User: The target is an HTH gntR-type domain-containing protein: MDSQPKRKPSAREIAGRIRDEIAAGTFGPGDRLPGARAYAKKLGVALMTVQNAYTQLQEDGLVEGVSGSGTYVRDPAPGEQGPREAAQRLSELQAEVARVSAELAGLVERVKQLETVVAPTEGKPGV

The starting minibinder is: SSPAERTRAELRVAFRGNIAKWEKLEGDVKAVIKLLGSKHAKALLAKVQRIKAAFIALLARLQ

The predicted pose of the binder on its target:
């Protein structure tokens, strides 16, 4: 539940939520996403914000817009990687990038501390 | 060996482990870009490449 500060979701946050639902299988191949107007009303955001979120999902290869009908989770050809697997893979990659980034930050700090205690020329073993 | 030498050795091990994870991650992101053309995956690649450069700089300082 939102507590403080209260915020309306961005297009990126909306796209991320739907990507997670595709990854979980809540939306499956051929399923229609909520109508953008109705969903924008439900979320309390501008119509354009939901439209932008749906565009981001299209650019990720997870959904397709069908003129006059709506936006649908992609229905892959036989042998093609499906949108659930793609969404899961994108989520896994993002999480791993975040984890490696945190490890780098820790390593940078430890190198700085090592260099502070020992002069840089003395801290270099051969090569 | 001194505490500093042990710390340096530990950092080299951690660094090598992260480089291996990193190179695998870069390859995985490139594969996803090839299959999907995902703008999200392209943004992740840019971040991975920047972090890789930082790891290379760290390695140079530990050798």
């Amino acid at each position: 539940m939102d507590s403080q500060p209260k915020r309306k979701p961005s297009a990126r946050e909306i796209a991320g939520r739907i990507r997670d639902e595709i990854a979980a299988g809540t939306f499956g191949p051929g399923d229609r996403l909520p109508g953008a107007r109705a969903y924008a009303k439900k979320l309390g955001v501008a119509l354009m914000t939901v439209q932008n979120a749906y565009t981001q999902l299209q650019e990720d290869g997870l959904v397709e817009g069908v003129s006059g009908s709506g936006t649908y989770v992609r229905d892959p050809a036989p042998g093609e990687q499906g949108p659930r697997e793609a969404a899961q893979r994108l989520s896994e990659l993002q999480a791993e990038v975040a984890r490696v980034s945190a490890e780098l930050a820790g390593l940078v700090e430890r190198v700085k501390q090592l260099e502070t205690v020992v002069a840089p020329t003395e801290g270099k073993p051969g090569v | 060996s001194s505490p500093a030498e042990r710390t340096r050795a530990e950092l080299r091990v951690a660094f090598r482990g992260n480089i291996a994870k990193w190179e695998k991650l870069e390859g995985d992101v490139k594969a996803v870009i090839k299959l999907l053309g995902s703008k999200h995956a392209k943004a992740l690649l840019a971040k991975v490449q920047r972090i890789k450069a930082a790891f290379i700089a760290l390695l140079a300082r530990l050798q």

All structures and binding effects discussed here are computed predictions, not measurements.

The first round changes binder phenylalanine 15, which grazes target Leu107, to threonine. Does this improve affinity?

Advisor: No, predicted affinity is steady, so the starting sequence remains the working design. Thr15 grazes the same leucine, suggesting that the ring adds little here.

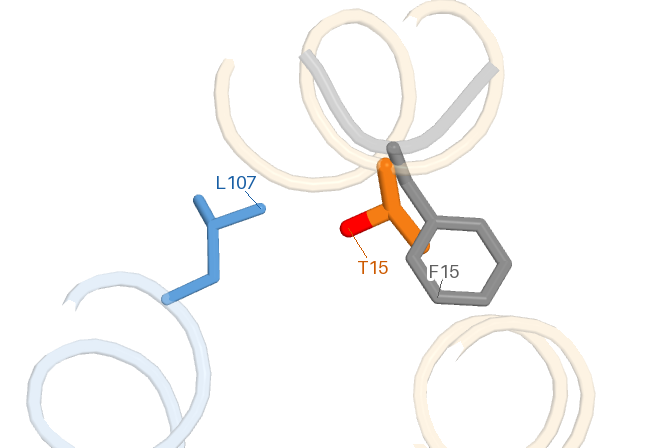
Phenylalanine 15 to threonine beside target Leu107, with the old side chain gray, the new one orange and target residues blue. In every panel, a dashed line is a polar contact in that particular model; the text goes by what most predictions agree on, which may be fewer bonds.

User: Next come serine 38 to threonine and histidine 40 to proline. Both original residues hydrogen-bond to target Asp60, the histidine through its backbone. His40 also bonds to target Gln94 and touches Arg19 and Leu90. Is binding diminished?

Advisor: Yes, predicted binding is diminished, and the pair is dropped. The variant cannot be placed reliably on the target. Proline has no backbone amide hydrogen to donate, which might matter in this setting, but neither substitution is tested alone.

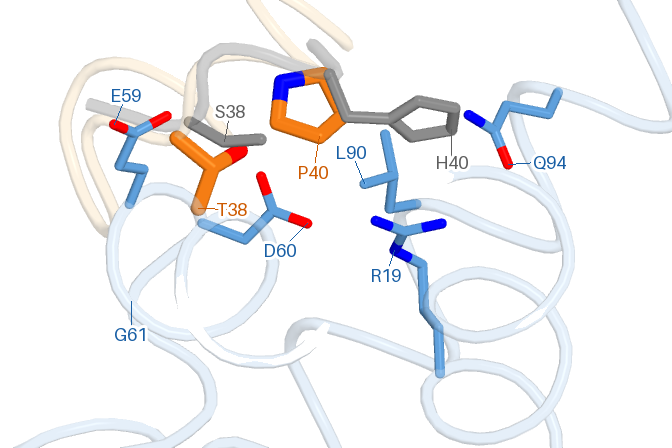
Histidine 40 to proline and serine 38 to threonine near target Arg19, Asp60 and Gln94.

User: Consider valine 32 to leucine, alanine 41 to arginine and leucine 58 to isoleucine. On the target, the valine contacts Arg89 and Leu93, the alanine brushes Leu90, and the leucine meets Val108. A help, a hindrance, or neither?

Advisor: Neither, by prediction, so the working design stands. Arg41 forms a salt bridge with target Asp60 and Ile58 meets target Val111, but Leu32 makes only glancing contacts and binder Ser38 loses its hydrogen bond. Gains and losses may cancel.

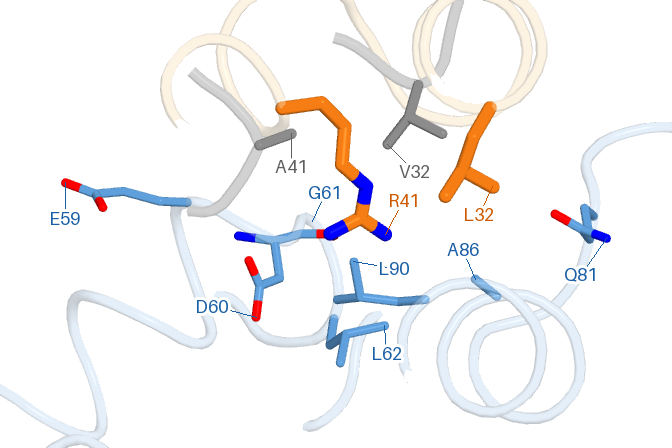
Alanine 41 to arginine and valine 32 to leucine near target Asp60 and Leu90.

User: Are leucine 36 to tyrosine and isoleucine 51 to asparagine likely to be harmful? Leu36, in the binder's loop, rests on target Ala86, while Ile51, in its second helix, lies against target Ser101 and Leu104.

Advisor: No, they are predicted to be beneficial, and both enter the working design. Tyr36 keeps target Ala86 and hydrogen-bonds to Gln81; Asn51 keeps target Leu104 and hydrogen-bonds to Ser101. Binder Trp22 also gains target Val97 and Ser101. Giving polar target groups a partner while preserving packing probably helps, though either substitution could be responsible.

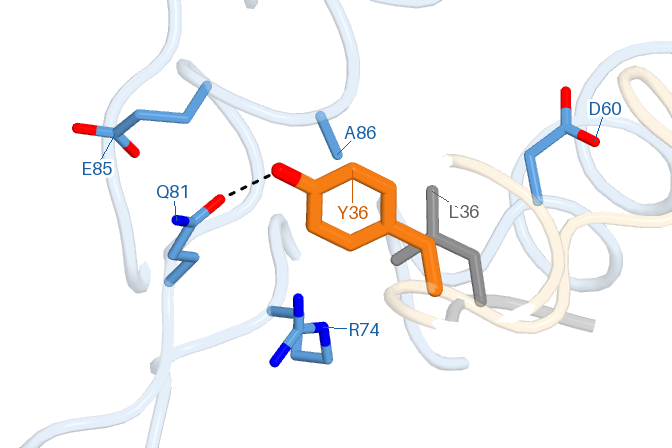
Leucine 36 to tyrosine near target Gln81 and Ala86.

User: Do leucine 25 to methionine and asparagine 51 to leucine tend to improve or spoil binding? Leu25, in the binder's first helix, covers target Glu96, Val97 and Val100, and Asn51 bonds to target Ser101.

Advisor: They tend to spoil predicted binding, so neither is kept. Met25 retains the same partners, but Leu51 cannot hydrogen-bond to the serine and leaves target Leu104, while binder Trp22 loses its added contacts. This points toward position 51 without isolating it.

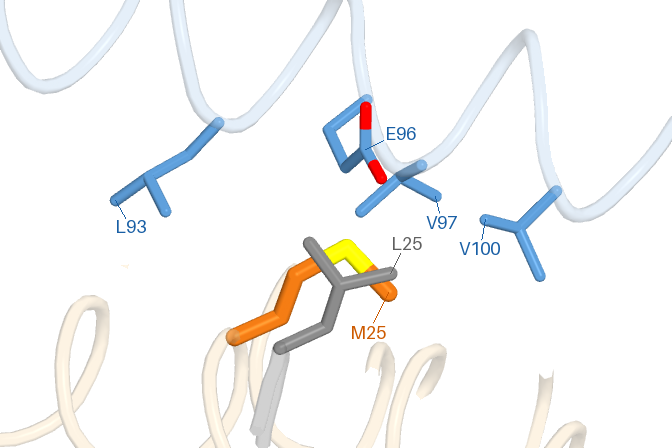
Leucine 25 to methionine among target Glu96, Val97 and Val100.

User: Do tyrosine 36 to arginine and leucine 44 to histidine damage the interface? Tyr36 engages target Gln81 and Ala86, and Leu44 sits against target Leu93 and Val97.

Advisor: Yes, predicted binding suffers badly, and both are discarded. No dependable bound structure emerges. Burying a polar histidine against two hydrophobic residues is plausibly costly, but the arginine may contribute too.

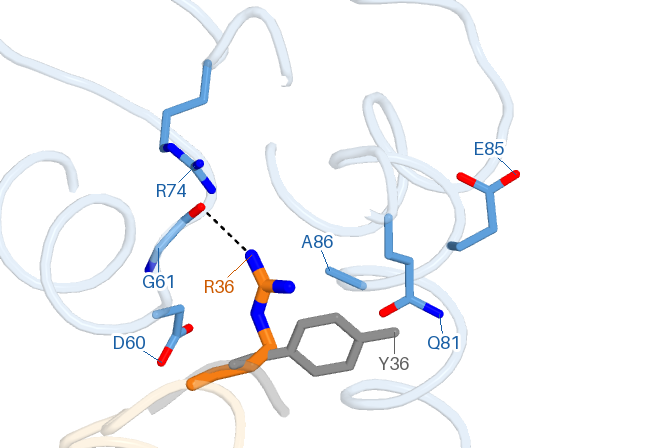
Tyrosine 36 to arginine near target Arg74, Gln81 and Ala86.

User: This round combines glycine 37 to arginine, serine 38 to lysine and histidine 40 to threonine. Gly37 skims target Glu59. The other two contact target Asp60 and Leu90, with His40 also bonding to target Gln94. Does affinity improve?

Advisor: No, computed affinity is steady, and nothing carries forward. Arg37 still only skims the glutamate. Lys38 and Thr40 both hydrogen-bond to target Asp60, which may make up for the histidine's lost contacts.

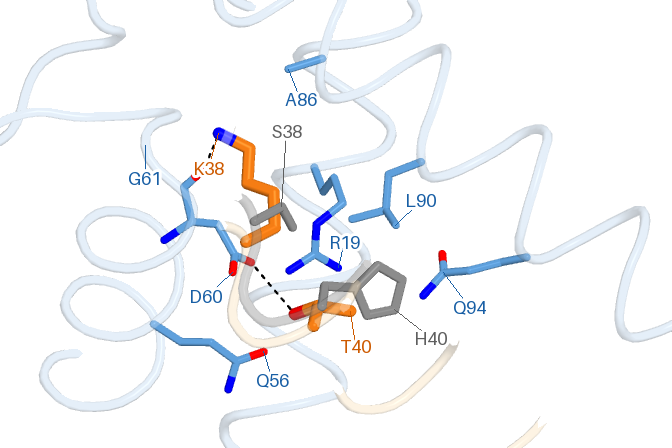
Histidine 40 to threonine and serine 38 to lysine near target Asp60, Leu90 and Gln94.

User: Now take leucine 35 to isoleucine, tyrosine 36 to leucine and histidine 40 to proline. Leu35 has no consistent partner, Tyr36 bonds to target Gln81, and His40 to target Asp60 and Gln94. Is binding diminished?

Advisor: No, predicted binding is enhanced, and all three join the working design. Ile35 settles against target Gln81 and Ala86, Leu36 against target Ala86 and Ala87, and binder Ala41 against target Leu90. Pro40 makes only light contact. Nonpolar packing around the loop may outweigh the lost hydrogen bonds. The same proline appears in the unfavorable second round, so the accompanying residues seem to matter.

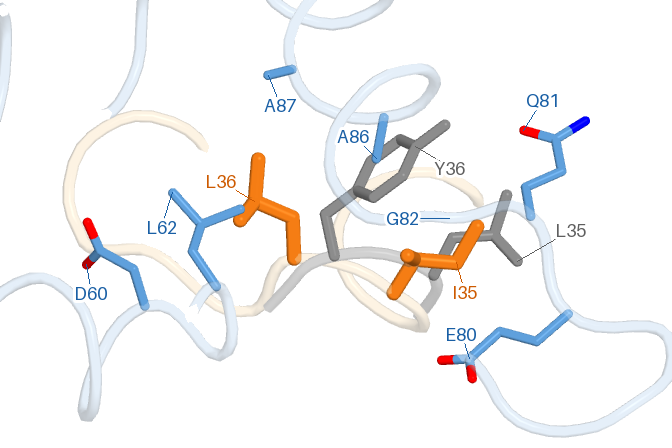
Tyrosine 36 to leucine and leucine 35 to isoleucine near target Gln81, Ala86 and Ala87, with the old binder overlaid on the new pose.

User: What is your verdict on serine 38 to asparagine with valine 48 to alanine? Ser38 now only brushes target Leu90, as Val48 does target Val97.

Advisor: Neither help nor hindrance is predicted, so the working design is unchanged. Asn38 lightly touches target Asp20 and Leu90, and Ala48 has no lasting contact. Both positions appear peripheral.

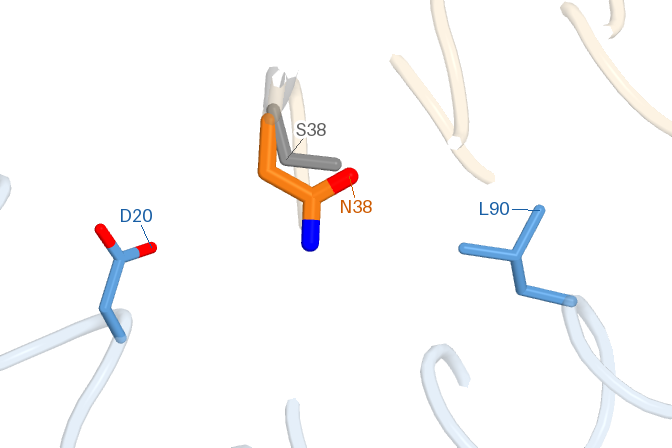
Serine 38 to asparagine near target Asp20 and Leu90, with the old binder overlaid on the new pose.

User: Are phenylalanine 15 to arginine, isoleucine 35 to valine and alanine 41 to isoleucine likely to be harmful? Phe15 now lies against target Leu107 and Val111, Ile35 against target Gln81 and Ala86, and Ala41 against target Leu90.

Advisor: Yes, they are predicted to be very harmful, and none is kept. With no trustworthy pose, the cause is uncertain. Arginine brings charge to a hydrophobic patch, valine shortens a packing side chain, and isoleucine may crowd the alanine's site.

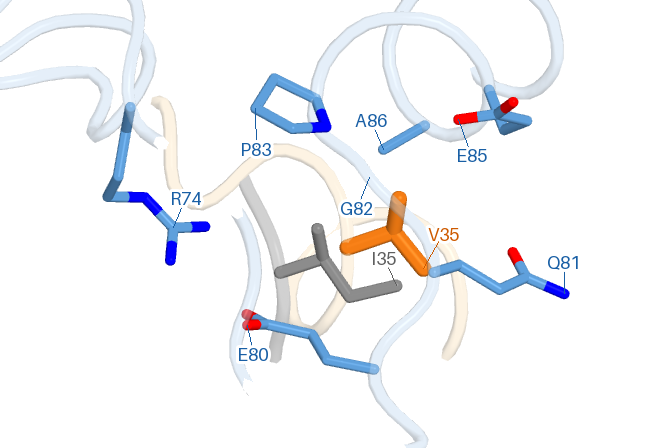
Isoleucine 35 to valine near target Gln81 and Ala86, with the variant overlaid on the earlier pose.

User: Do phenylalanine 15 to tryptophan, leucine 25 to lysine and leucine 62 to tyrosine improve or spoil binding? Phe15 touches target Leu107 and Val111, Leu25 covers target Glu96, Val97 and Val100, and Leu62 meets target Val111.

Advisor: They are expected to spoil it and are set aside. Tyr62 hydrogen-bonds to target Glu115, but Trp15 loses target Leu107, and Lys25 gives up both valines while forming a salt bridge with target Glu96. The new polar contacts probably cannot repay the lost hydrophobic packing.

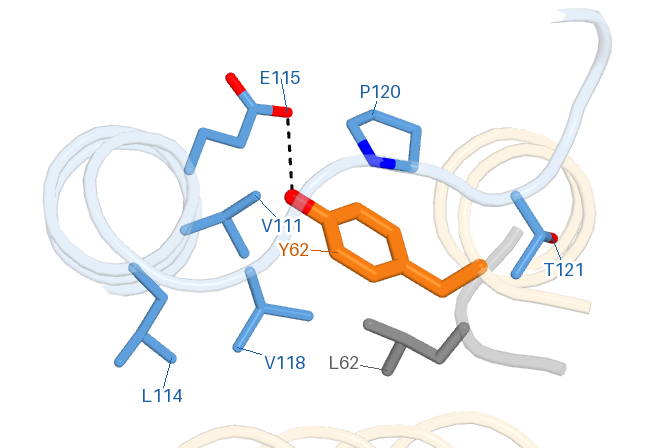
Leucine 62 to tyrosine near target Val111, Glu115 and Pro120.

User: Does phenylalanine 55 to alanine damage the interface? The ring, on the binder's second helix, presses against target Leu104.

Advisor: No, it benefits predicted binding, and Ala55 enters the working design. The alanine hardly reaches that leucine, but binder Phe15 now does. Binder Lys21 and Val32 also gain packing against target Glu103 and Leu90, respectively. Removing the bulky ring may let the first helix sit more closely.

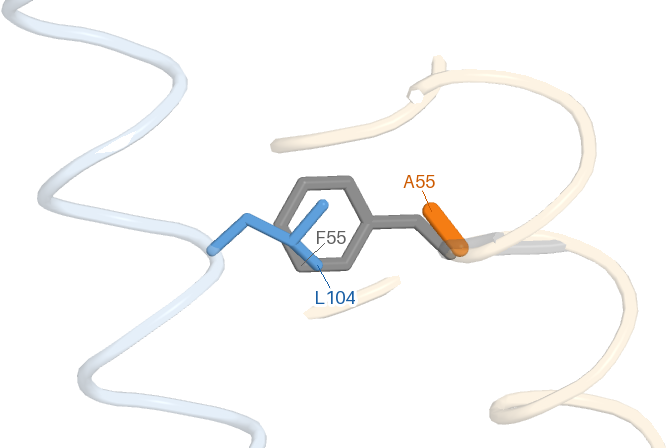
Phenylalanine 55 to alanine beside target Leu104, with the old binder overlaid on the new pose.

User: Does lysine 21 to histidine improve affinity? The lysine leans on target Val100 and forms a salt bridge with target Glu103.

Advisor: No, modelled affinity is steady, so the lysine stays. His21 keeps the valine contact and hydrogen-bonds to the glutamate, apparently an adequate replacement for the charge pair.

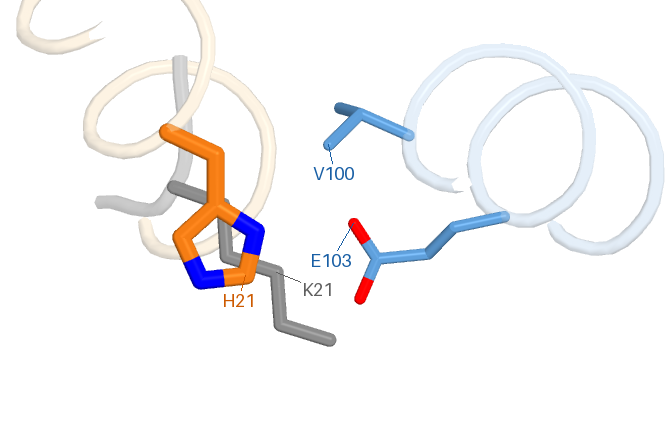
Lysine 21 to histidine beside target Val100 and Glu103.

User: Is binding diminished by aspartate 28 to alanine, leucine 58 to asparagine and arginine 61 to methionine? Asp28 and Arg61 form salt bridges with target Arg89 and Glu115, respectively, and Leu58 grazes target Val108.

Advisor: No, predicted binding is undiminished, though without a gain the working design stands. Both bridges vanish, Ala28 retains a contact with target Leu93, and Asn58 touches only lightly. Such bridges may be worth little because water competes for the charges.

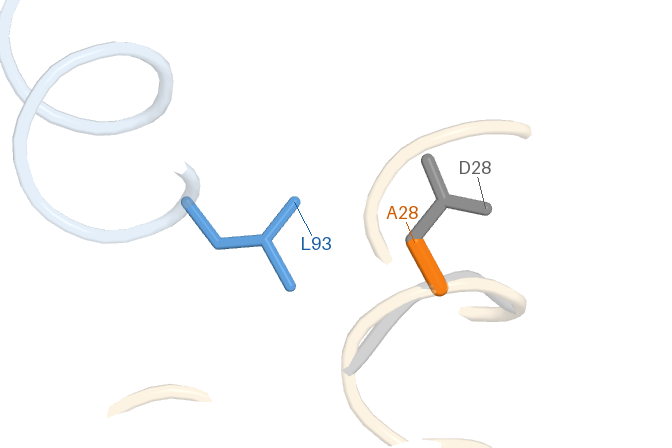
Aspartate 28 to alanine beside target Leu93, with the old binder overlaid on the new pose.

User: Consider phenylalanine 15 to threonine, aspartate 28 to glutamine and glutamine 63 to tryptophan. Phe15 now spans target Leu104, Leu107 and Val111, Asp28 pairs with target Arg89, and Gln63 has no stable partner. A help, a hindrance, or neither?

Advisor: Neither, in the predictions, and none is adopted. Thr15 loses most of the ring's contacts, Gln28 loses the salt bridge, and Trp63 finds no partner. Binder Leu58 gains target Leu107, Val108 and Val111, perhaps compensating.

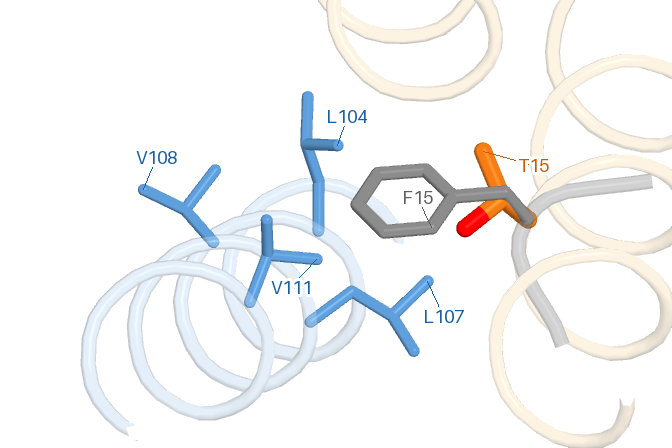
Phenylalanine 15 to threonine near target Leu104, Leu107, Val108 and Val111.

User: Are leucine 36 to phenylalanine and arginine 61 to histidine likely to be harmful? Leu36 now nestles among target Arg19, Ala23, Ala86 and Ala87, while Arg61 pairs with target Glu115.

Advisor: No, they are predicted to be neutral and are not carried forward. Phe36 trades target Ala86 and Ala87 for target Leu62 and Pro83, and His61 hydrogen-bonds to the glutamate. These look like even exchanges.

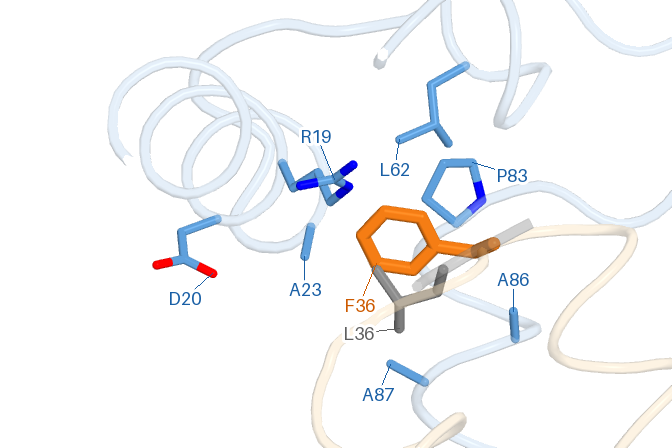
Leucine 36 to phenylalanine among target Arg19, Ala23, Leu62 and Pro83.

User: Which design ranks highest overall?

Advisor: It differs from the start by leucine 35 to isoleucine, histidine 40 to proline, isoleucine 51 to asparagine and phenylalanine 55 to alanine. Its predicted binding is far better, and its interface is modelled with confidence.

Its sequence is: SSPAERTRAELRVAFRGNIAKWEKLEGDVKAVIKILGSKPAKALLAKVQRNKAAAIALLARLQ

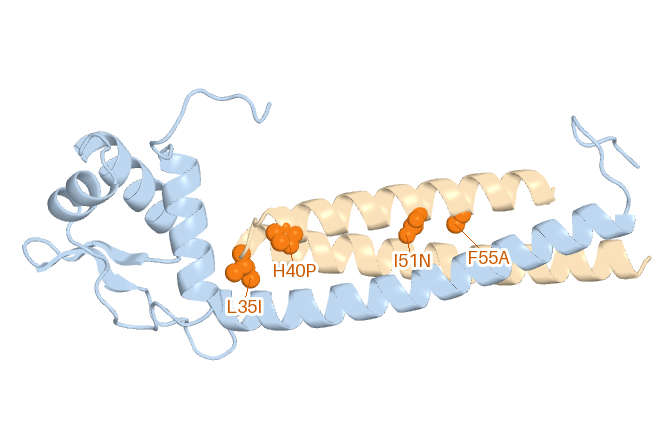
The whole complex, with the target pale blue, the binder pale orange and side chains that differ from the start as orange spheres.

User: What does this target want from a binder?

Advisor: The predictions favor hydrophobic coverage of the target's helical stripe from Leu90 to Val111, supplied by binder Leu11, Phe15, Trp22, Leu25, Val29, Val32, Ala41, Leu44 and Leu62. Around the binder's loop, they favor nonpolar Ile35 and Leu36 against target Ala86, in combination with binder Pro40. On the second helix, they favor a small residue at 55 and a hydrogen-bonding asparagine at 51, facing target Ser101. Of the retained substitutions, only the one at 55 is tested alone.

Binder position 15 tolerates threonine, and the salt bridges from 21, 28 and 61 appear replaceable. The predictions argue against trading hydrophobic packing for charged or polar groups, as with binder Arg15, Lys25 or His44, although each of those warnings comes from a round with several substitutions.